Design review of a nanobody against thioredoxin

This site on thioredoxin posed a problem of mixed chemistry. Built mostly from loops, it presented a tryptophan and aliphatic side chains that called for nonpolar cover, alongside backbone groups that would need hydrogen-bond partners once water was displaced. All structures and effects on binding described here came from computational prediction, and none from a laboratory measurement.

Target sequence: MEVNDKNFNEEIIESKIPVLIEFWASWCIPCKTIDYLLKELDEEYNGRIKIAKLNIDRNRITPRNYEVTGIPTFLTFKNGEIKEKIVGAQTKQNLIKLIDSVLK

Starting nanobody: EVQLVESGGGLVQAGESLRLSCAASGSSISDYNAGWYRQPPGKQREGVAAISAIGLASYAESVKGRFAISKANAKNTVYLQMNSLRPEDTAVYYCKVFDDDDEYWGQGTQVTVSS

Modelled complex:
Amino acid sequence: MEVNDKNFNEEIIESKIPVLIEFWASWCIPCKTIDYLLKELDEEYNGRIKIAKLNIDRNRITPRNYEVTGIPTFLTFKNGEIKEKIVGAQTKQNLIKLIDSVLK
Amino acid sequence: EVQLVESGGGLVQAGESLRLSCAASGSSISDYNAGWYRQPPGKQREGVAAISAIGLASYAESVKGRFAISKANAKNTVYLQMNSLRPEDTAVYYCKVFDDDDEYWGQGTQVTVSS
């Protein structure tokens, strides 16, 4: 799902389940491939993880607050707390490790 | 309105480095995003690296950790530092400068990496 600076707190911080959020932009080199992988993982995890995206060109506050310096950047949240931050393109295997870590 | 000229390509051995330059003229590129794209022999052009007007970068997985894009606004120039080159990096490399409305391309520079 897409989120923005206005609904970030409601959708990410107040989420009842763990969250994986991708920071992206239209000029992002690997993001089309990443988007496909995230769709596959969303289906495979079947509601156990909330997968969200935030466009950094249209939302300036949240990327600055979390010190996003490149894209894609992935953050995981559990119970309103950030758990991990990773920068750059990731394989499906690395995304699975990231999700499984926050689900523990 | 913006003209781009790439330079710095050539023939190198695997493991070596090259630095590509993309000199812009006609207008300032300070408010533009920039990127490097490559066309390997017999393949479609693919994205390599991009940088926003404010300096956020994005890289293809295949070059992450080896290549670095930068934009020097004072020199009106975009760079691509290419380290640990592999034969698979062999391609014509094109510079692009763009925003929401416009995009400008260079003519390309050949990079050939021999094993």

Residues are numbered sequentially along each chain, without an antibody numbering scheme. In the starting model, the binder's A50, S52 and S58 in CDR2 and F98 in CDR3 lay against the target's W27. Binder residues 56 to 58 ran along the target's T69 to I71, while framework residues E61 and K64 met the target's A89. A script chose the replacements, and each candidate was built on and compared with the working design, the best one up to that point.

1. For this binder, A57T and S58T together were predicted to help binding. In CDR2, T57 kept the backbone-to-backbone hydrogen bond with the target's I71 and added one with T69. T58 preserved serine's hydrogen bonds to the backbone of the target's I29 and I71, and extended its nonpolar contact from W27 and I71 to C28 and I29, although the binder's A50 lost its own contact with I29. Threonine retains a hydroxyl, adds a methyl group and favors an extended backbone, all of which plausibly suited this stretch. The credit could not be divided, and both replacements entered the working design.

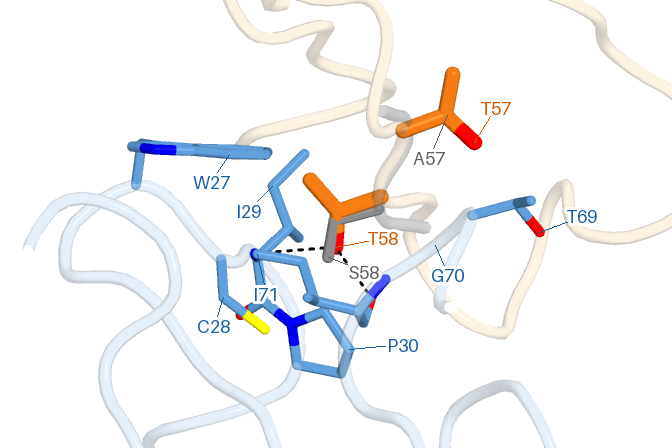
Close-up of S58T and A57T with target W27, C28, I29, P30 and T69 to I71, showing old side chains in gray, new ones in orange and target residues in blue. Here and below, any dashes link polar atoms that lie close in one sampled model; a bond that most other predictions lack is treated as absent in the text.

2. The predicted verdict on Y59H was reduced binding. The CDR2 tyrosine had only grazed the target's I29 and P30, and histidine grazed P30 alone. So marginal a change in contact did not explain the result, though the smaller, more polar ring may have given the binder's own loop less support. Y59 stayed.

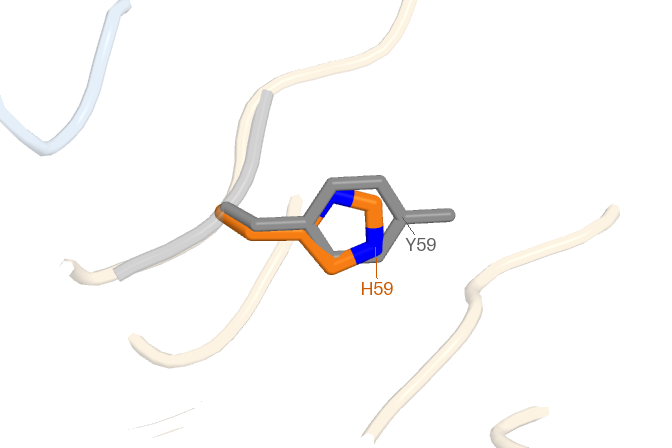
Close-up of Y59H, with no target residue near enough to be drawn.

3. Due to S52L and T57S, the modelled interaction was severely undermined. The binder's S52 had rested against the target's W27, and T57 had paired with the backbone of T69 and I71, but this candidate could not be placed on the target with confidence. Leucine may have been too bulky for the space beside the tryptophan, while serine at 57 gave up threonine's preference for an extended chain. The candidate did not separate these possibilities, and neither replacement was kept.

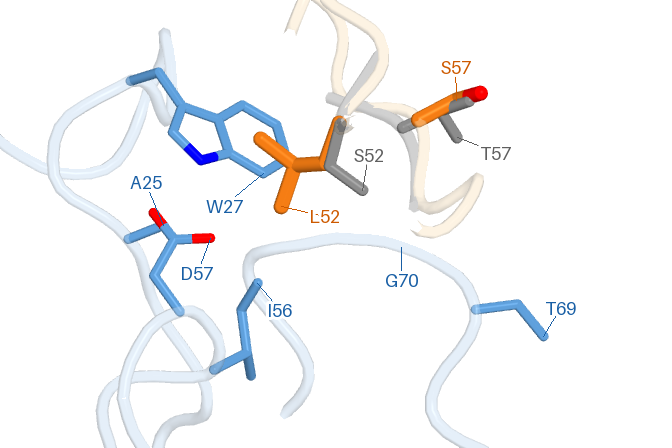
Close-up of T57S and S52L, laid onto the earlier design's pose, with target A25, W27, I56, D57, T69 and G70.

4. With N33I and I54V, predicted binding went up. In CDR1, N33 had scarcely reached the target's W27, whereas I33 sat against it. The binder's L56 also gained contact with W27. Position 54 in CDR2 had no lasting target contact as either isoleucine or valine. Exchanging a polar amide for a hydrocarbon beside the indole ring was the likelier source of the gain, but no candidate tested it alone. Both replacements were carried forward.

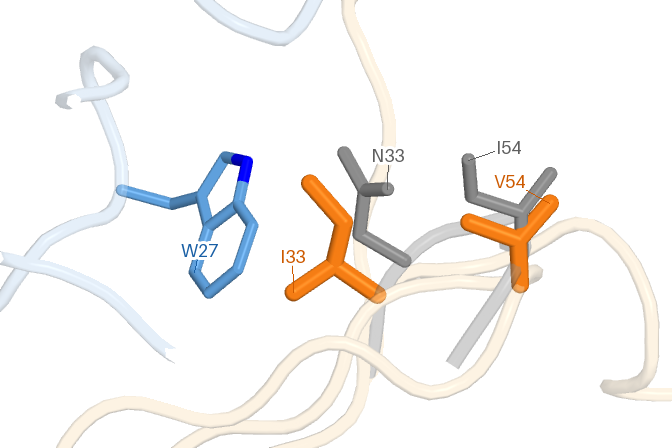
Close-up of N33I and I54V with target W27.

5. Relative to the working design, A50L made the nanobody a roughly equivalent binder in the prediction. Alanine at this CDR2 position touched the target's W27, and leucine reached I29 as well. There was evidently room for the larger side chain, but the added contact brought no clear benefit, perhaps because the binder's T58 already covered I29. A50 was retained.

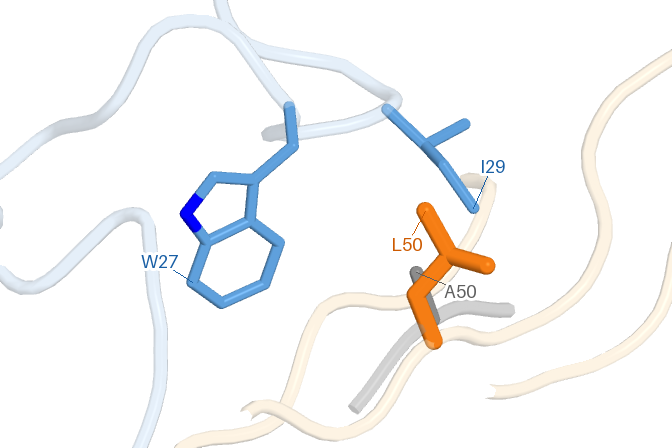
Close-up of A50L with target W27 and I29.

6. G55P with L56H was a probable wash for computed binding. Proline, like glycine before it, only brushed the target's T69. Histidine at binder position 56 kept leucine's contacts with the target's W27, I56, V68 and T69 and added a hydrogen bond to the backbone of V68. That bond may have merely repaid the cost of taking a polar ring out of water, although an offsetting effect of the proline could not be excluded. The working design did not change.

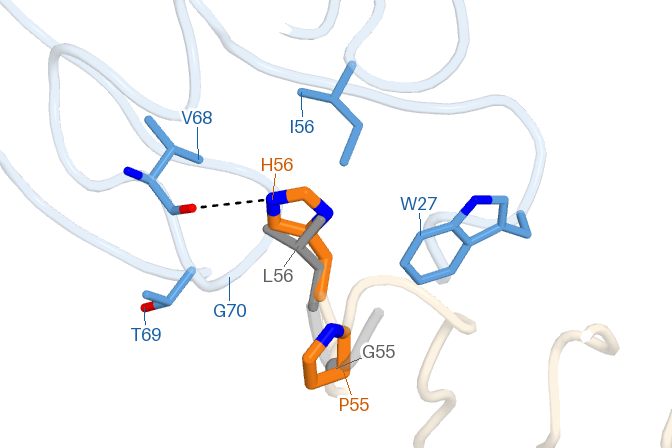
Close-up of L56H and G55P with target W27, I56, V68, T69 and G70.

7. For this binder, L56G with T57R was predicted to hinder binding greatly. Glycine gave up the leucine's hold on the target's W27, I56, V68 and T69, and arginine lacked the threonine's backbone pairing with T69 and I71. Each new residue only skimmed W27, and the whole pose shifted. The binder's T58 lost its contact with I29 and its hydrogen bond to I71, and K64 lost its bond to the backbone of A89. New interactions did not compensate: binder A50 met target I29, binder T58 bonded to the backbone of W27, and binder D100 formed a salt bridge with target R58. Removing a nonpolar anchor while placing a long, charged side chain next to it probably dislodged CDR2. Both replacements were discarded.

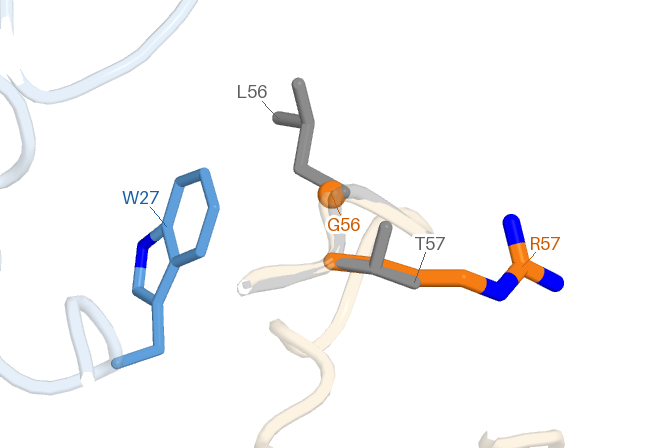
Close-up of L56G and T57R with target W27, the old binder laid onto the new pose.

8. The verdict on T57A and T58S was weaker predicted binding. The pair restored the starting residues, now in the presence of I33 and V54. A57 bonded to the backbone of the target's I71 but no longer to T69. S58 kept its hydrogen bonds but lost the nonpolar contacts with C28 and I29, and the binder's A50 regained I29. This mirrored the first candidate and supported the value of the threonines as a pair, so both remained.

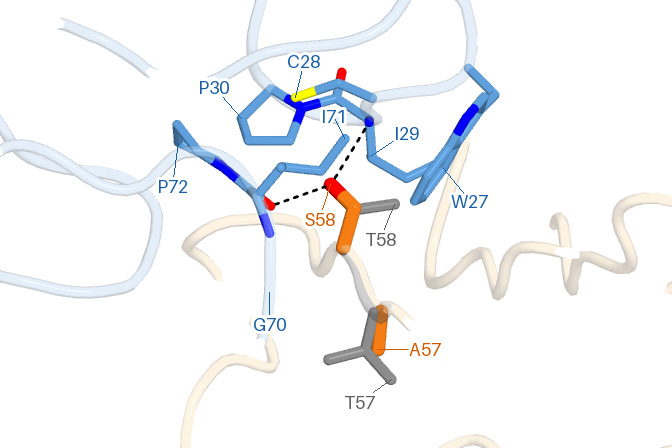
Close-up of T58S and T57A with target W27, C28, I29, P30 and G70 to P72.

9. Due to Y59L and F98Y, the interaction was predicted to weaken. The binder's Y59 had lightly touched the target's I29, P30 and I71, and leucine kept only the faint contacts with P30 and I71. In CDR3, F98 had lain firmly against the target's W27, which Y98 hardly reached. The added hydroxyl may have drawn that ring away from the tryptophan, but losing the aromatic ring at 59 could equally have contributed. Neither replacement was adopted.

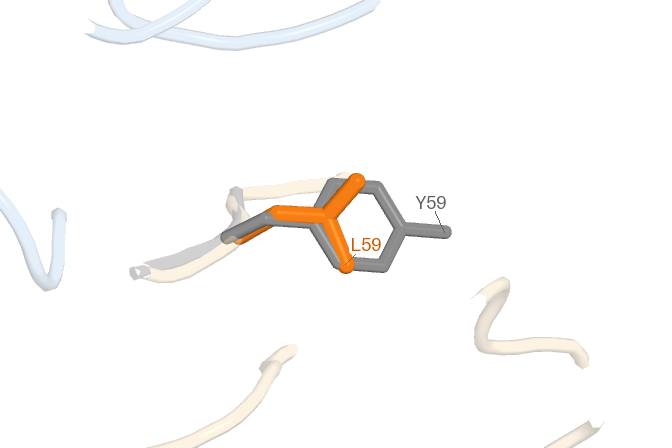
Close-up of Y59L, with no target residue close enough to appear.

10. With S52V and L56Q, predicted binding went down sharply. The binder's S52 had contacted the target's W27, and its L56 had spanned W27, I56, V68 and T69. The candidate yielded no reliable placement, so there were no new contacts to compare. Branched valine may have crowded the tryptophan, as suspected for leucine in candidate 3, while glutamine put a flexible polar side chain on a largely nonpolar patch. Either could have been responsible, and both were dropped.

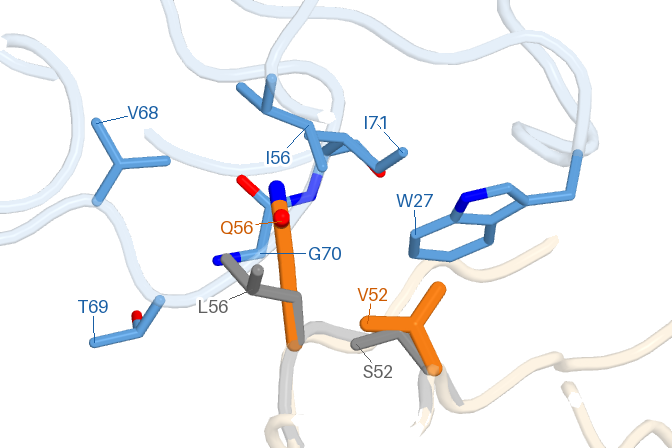
Close-up of L56Q and S52V, laid onto the earlier design's pose, with target W27, I56 and V68 to I71.

11. Relative to the working design, L56F made the nanobody a better predicted binder of the target. Phenylalanine held all of leucine's contacts, with the target's W27, I56, V68 and T69, and also reached P63 in a helix. The broad, rigid ring probably covered this nonpolar patch more completely. As the only change, F56 could be credited with the gain, and it joined the working design.

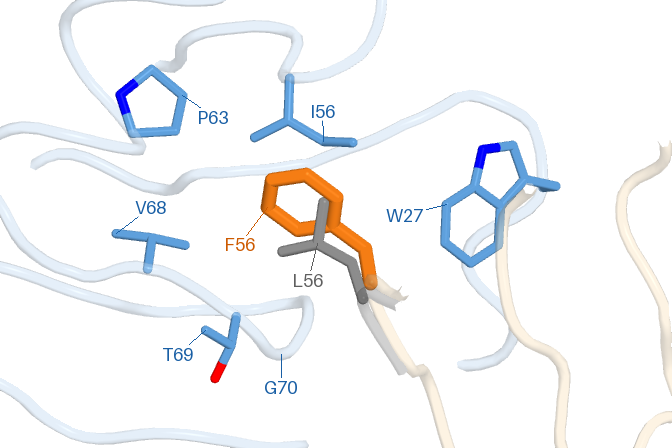
Close-up of L56F with target W27, I56, P63 and V68 to G70.

12. F56L with Y59K was a probable impairment of modelled binding. Leucine at binder position 56 still met the target's I56, V68 and T69 but lost P63 and, in this model, W27. Lysine at 59 stayed in faint contact with I29 and P30 and no longer brushed I71. Undoing the previous gain could have accounted for the decline, so the lysine's own effect remained unknown. F56 and Y59 were kept.

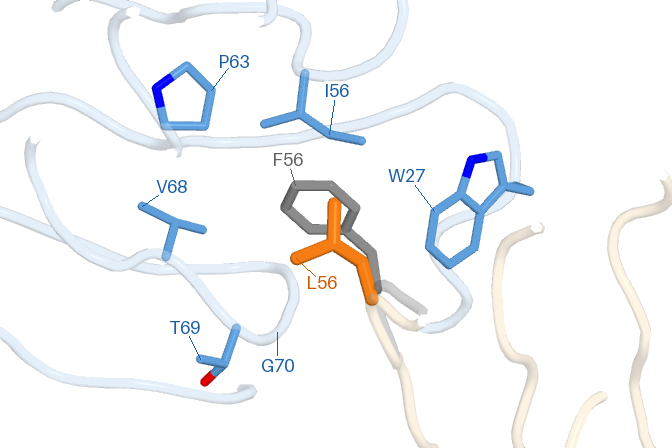
Close-up of F56L with target W27, I56, P63 and V68 to G70.

13. For this binder, F56Y was approximately neutral for predicted binding. Tyrosine lay against the target's W27, I56, V68 and T69 but did not keep the contact with P63. This suggested that the advantage over leucine came from a large aromatic ring more than from reaching P63, and that a hydroxyl on the ring was tolerated. With no clear gain, F56 stayed.

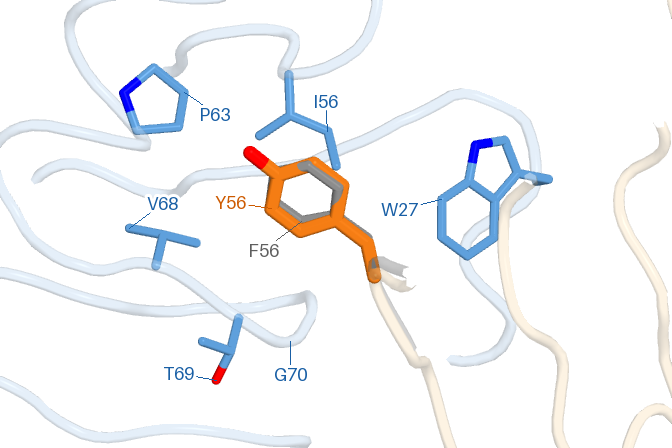
Close-up of F56Y with target W27, I56, P63 and V68 to G70.

14. The computed verdict on T58A was greatly reduced binding. Alanine still touched the target's W27, C28 and I71, but it lost the contact with I29 and the hydrogen bonds to the backbone of I29 and I71. Serine, which made those bonds, had been part of a milder decline in candidate 8. The hydroxyl therefore appeared to be the essential feature, probably satisfying target backbone groups that the binder shielded from water. T58 was retained.

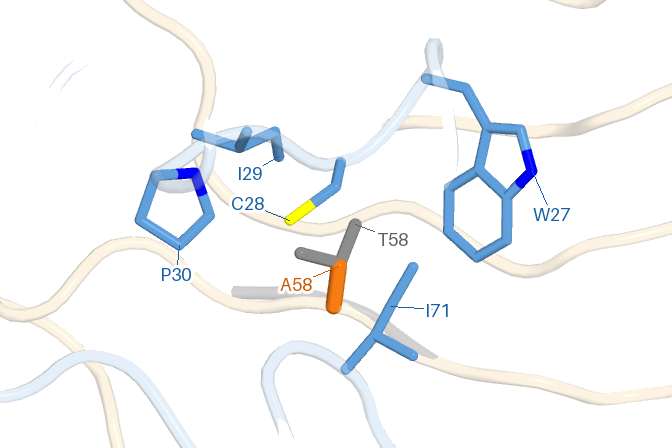
Close-up of T58A with target W27, C28, I29, P30 and I71.

15. Due to S52F, the predicted interaction was badly undermined. Where serine had fitted against the target's W27, phenylalanine left the binder without a credible position on the target. This replacement stood alone, showing that a change at 52 was enough to disrupt the modelled complex. Together with the leucine and valine candidates, it pointed to a tight space beside the tryptophan, although loss of the serine hydroxyl would also fit all three. S52 remained.

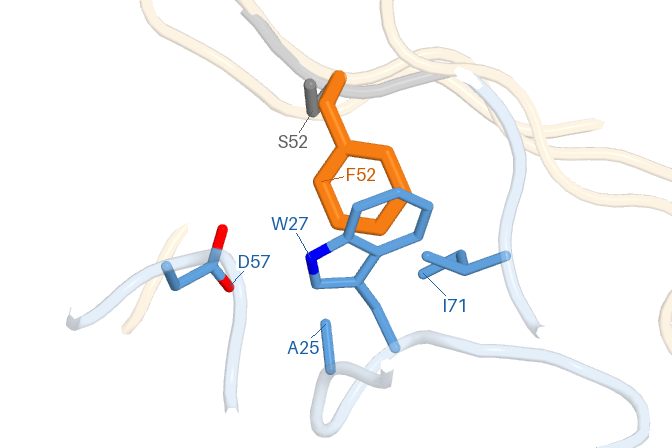
Close-up of S52F, laid onto the earlier design's pose, with target A25, W27, D57 and I71.

16. With Y59W, predicted binding stayed about where it was. Tryptophan exchanged the tyrosine's glancing contacts with the target's I29, P30 and I71 for firmer ones with G70, V87 and G88. A large aromatic residue seemed acceptable at this binder position, but the contacts did not explain why the new packing brought no benefit. Y59 was kept.

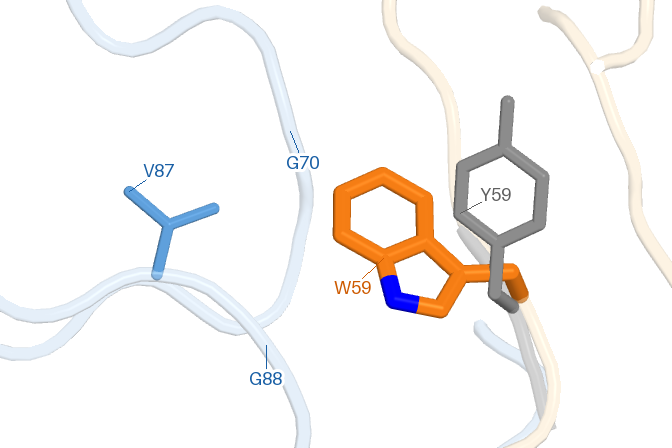
Close-up of Y59W with target G70, V87 and G88.

The best design overall was candidate 11, carrying N33I, I54V, L56F, A57T and S58T. It was predicted to bind far better than the starting nanobody, and its interface was modelled with confidence.

Final nanobody: EVQLVESGGGLVQAGESLRLSCAASGSSISDYIAGWYRQPPGKQREGVAAISAVGFTTYAESVKGRFAISKANAKNTVYLQMNSLRPEDTAVYYCKVFDDDDEYWGQGTQVTVSS

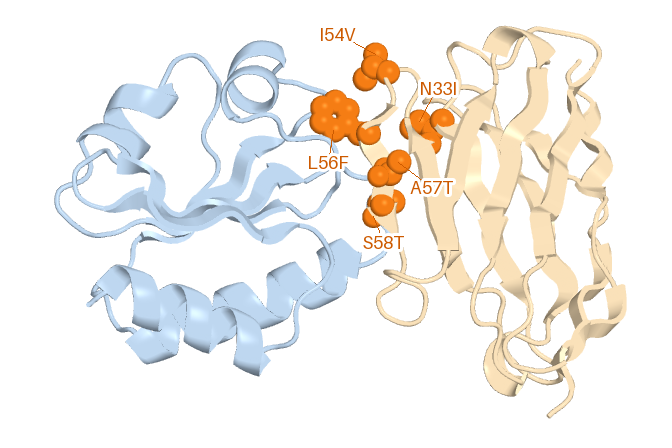
The whole final complex, with the target in pale blue, the binder in pale orange and the side chains that differ from the start as orange spheres.

The predictions favored a binder that surrounded the target's W27 while holding CDR2 against the backbone of I29, T69 and I71. Binder position 58 needed a small hydroxyl-bearing side chain, and threonines at 57 and 58 did best as a pair. Position 56 favored phenylalanine or tyrosine over the patch formed by the target's W27, I56, V68 and T69, and position 52 favored serine. I33 and F98 supplied further nonpolar cover for W27, though neither was tested alone. Alanine sufficed at 50, tyrosine or tryptophan suited 59, and the framework's E61 and K64 kept their contacts with the target's A89 without being varied.

The predictions argued most strongly against larger nonpolar residues at 52, loss of the hydroxyl at 58, and glycine at 56 combined with arginine at 57. They also disfavored histidine at 59. Extra contacts alone, as with L50 and W59, did not raise predicted binding.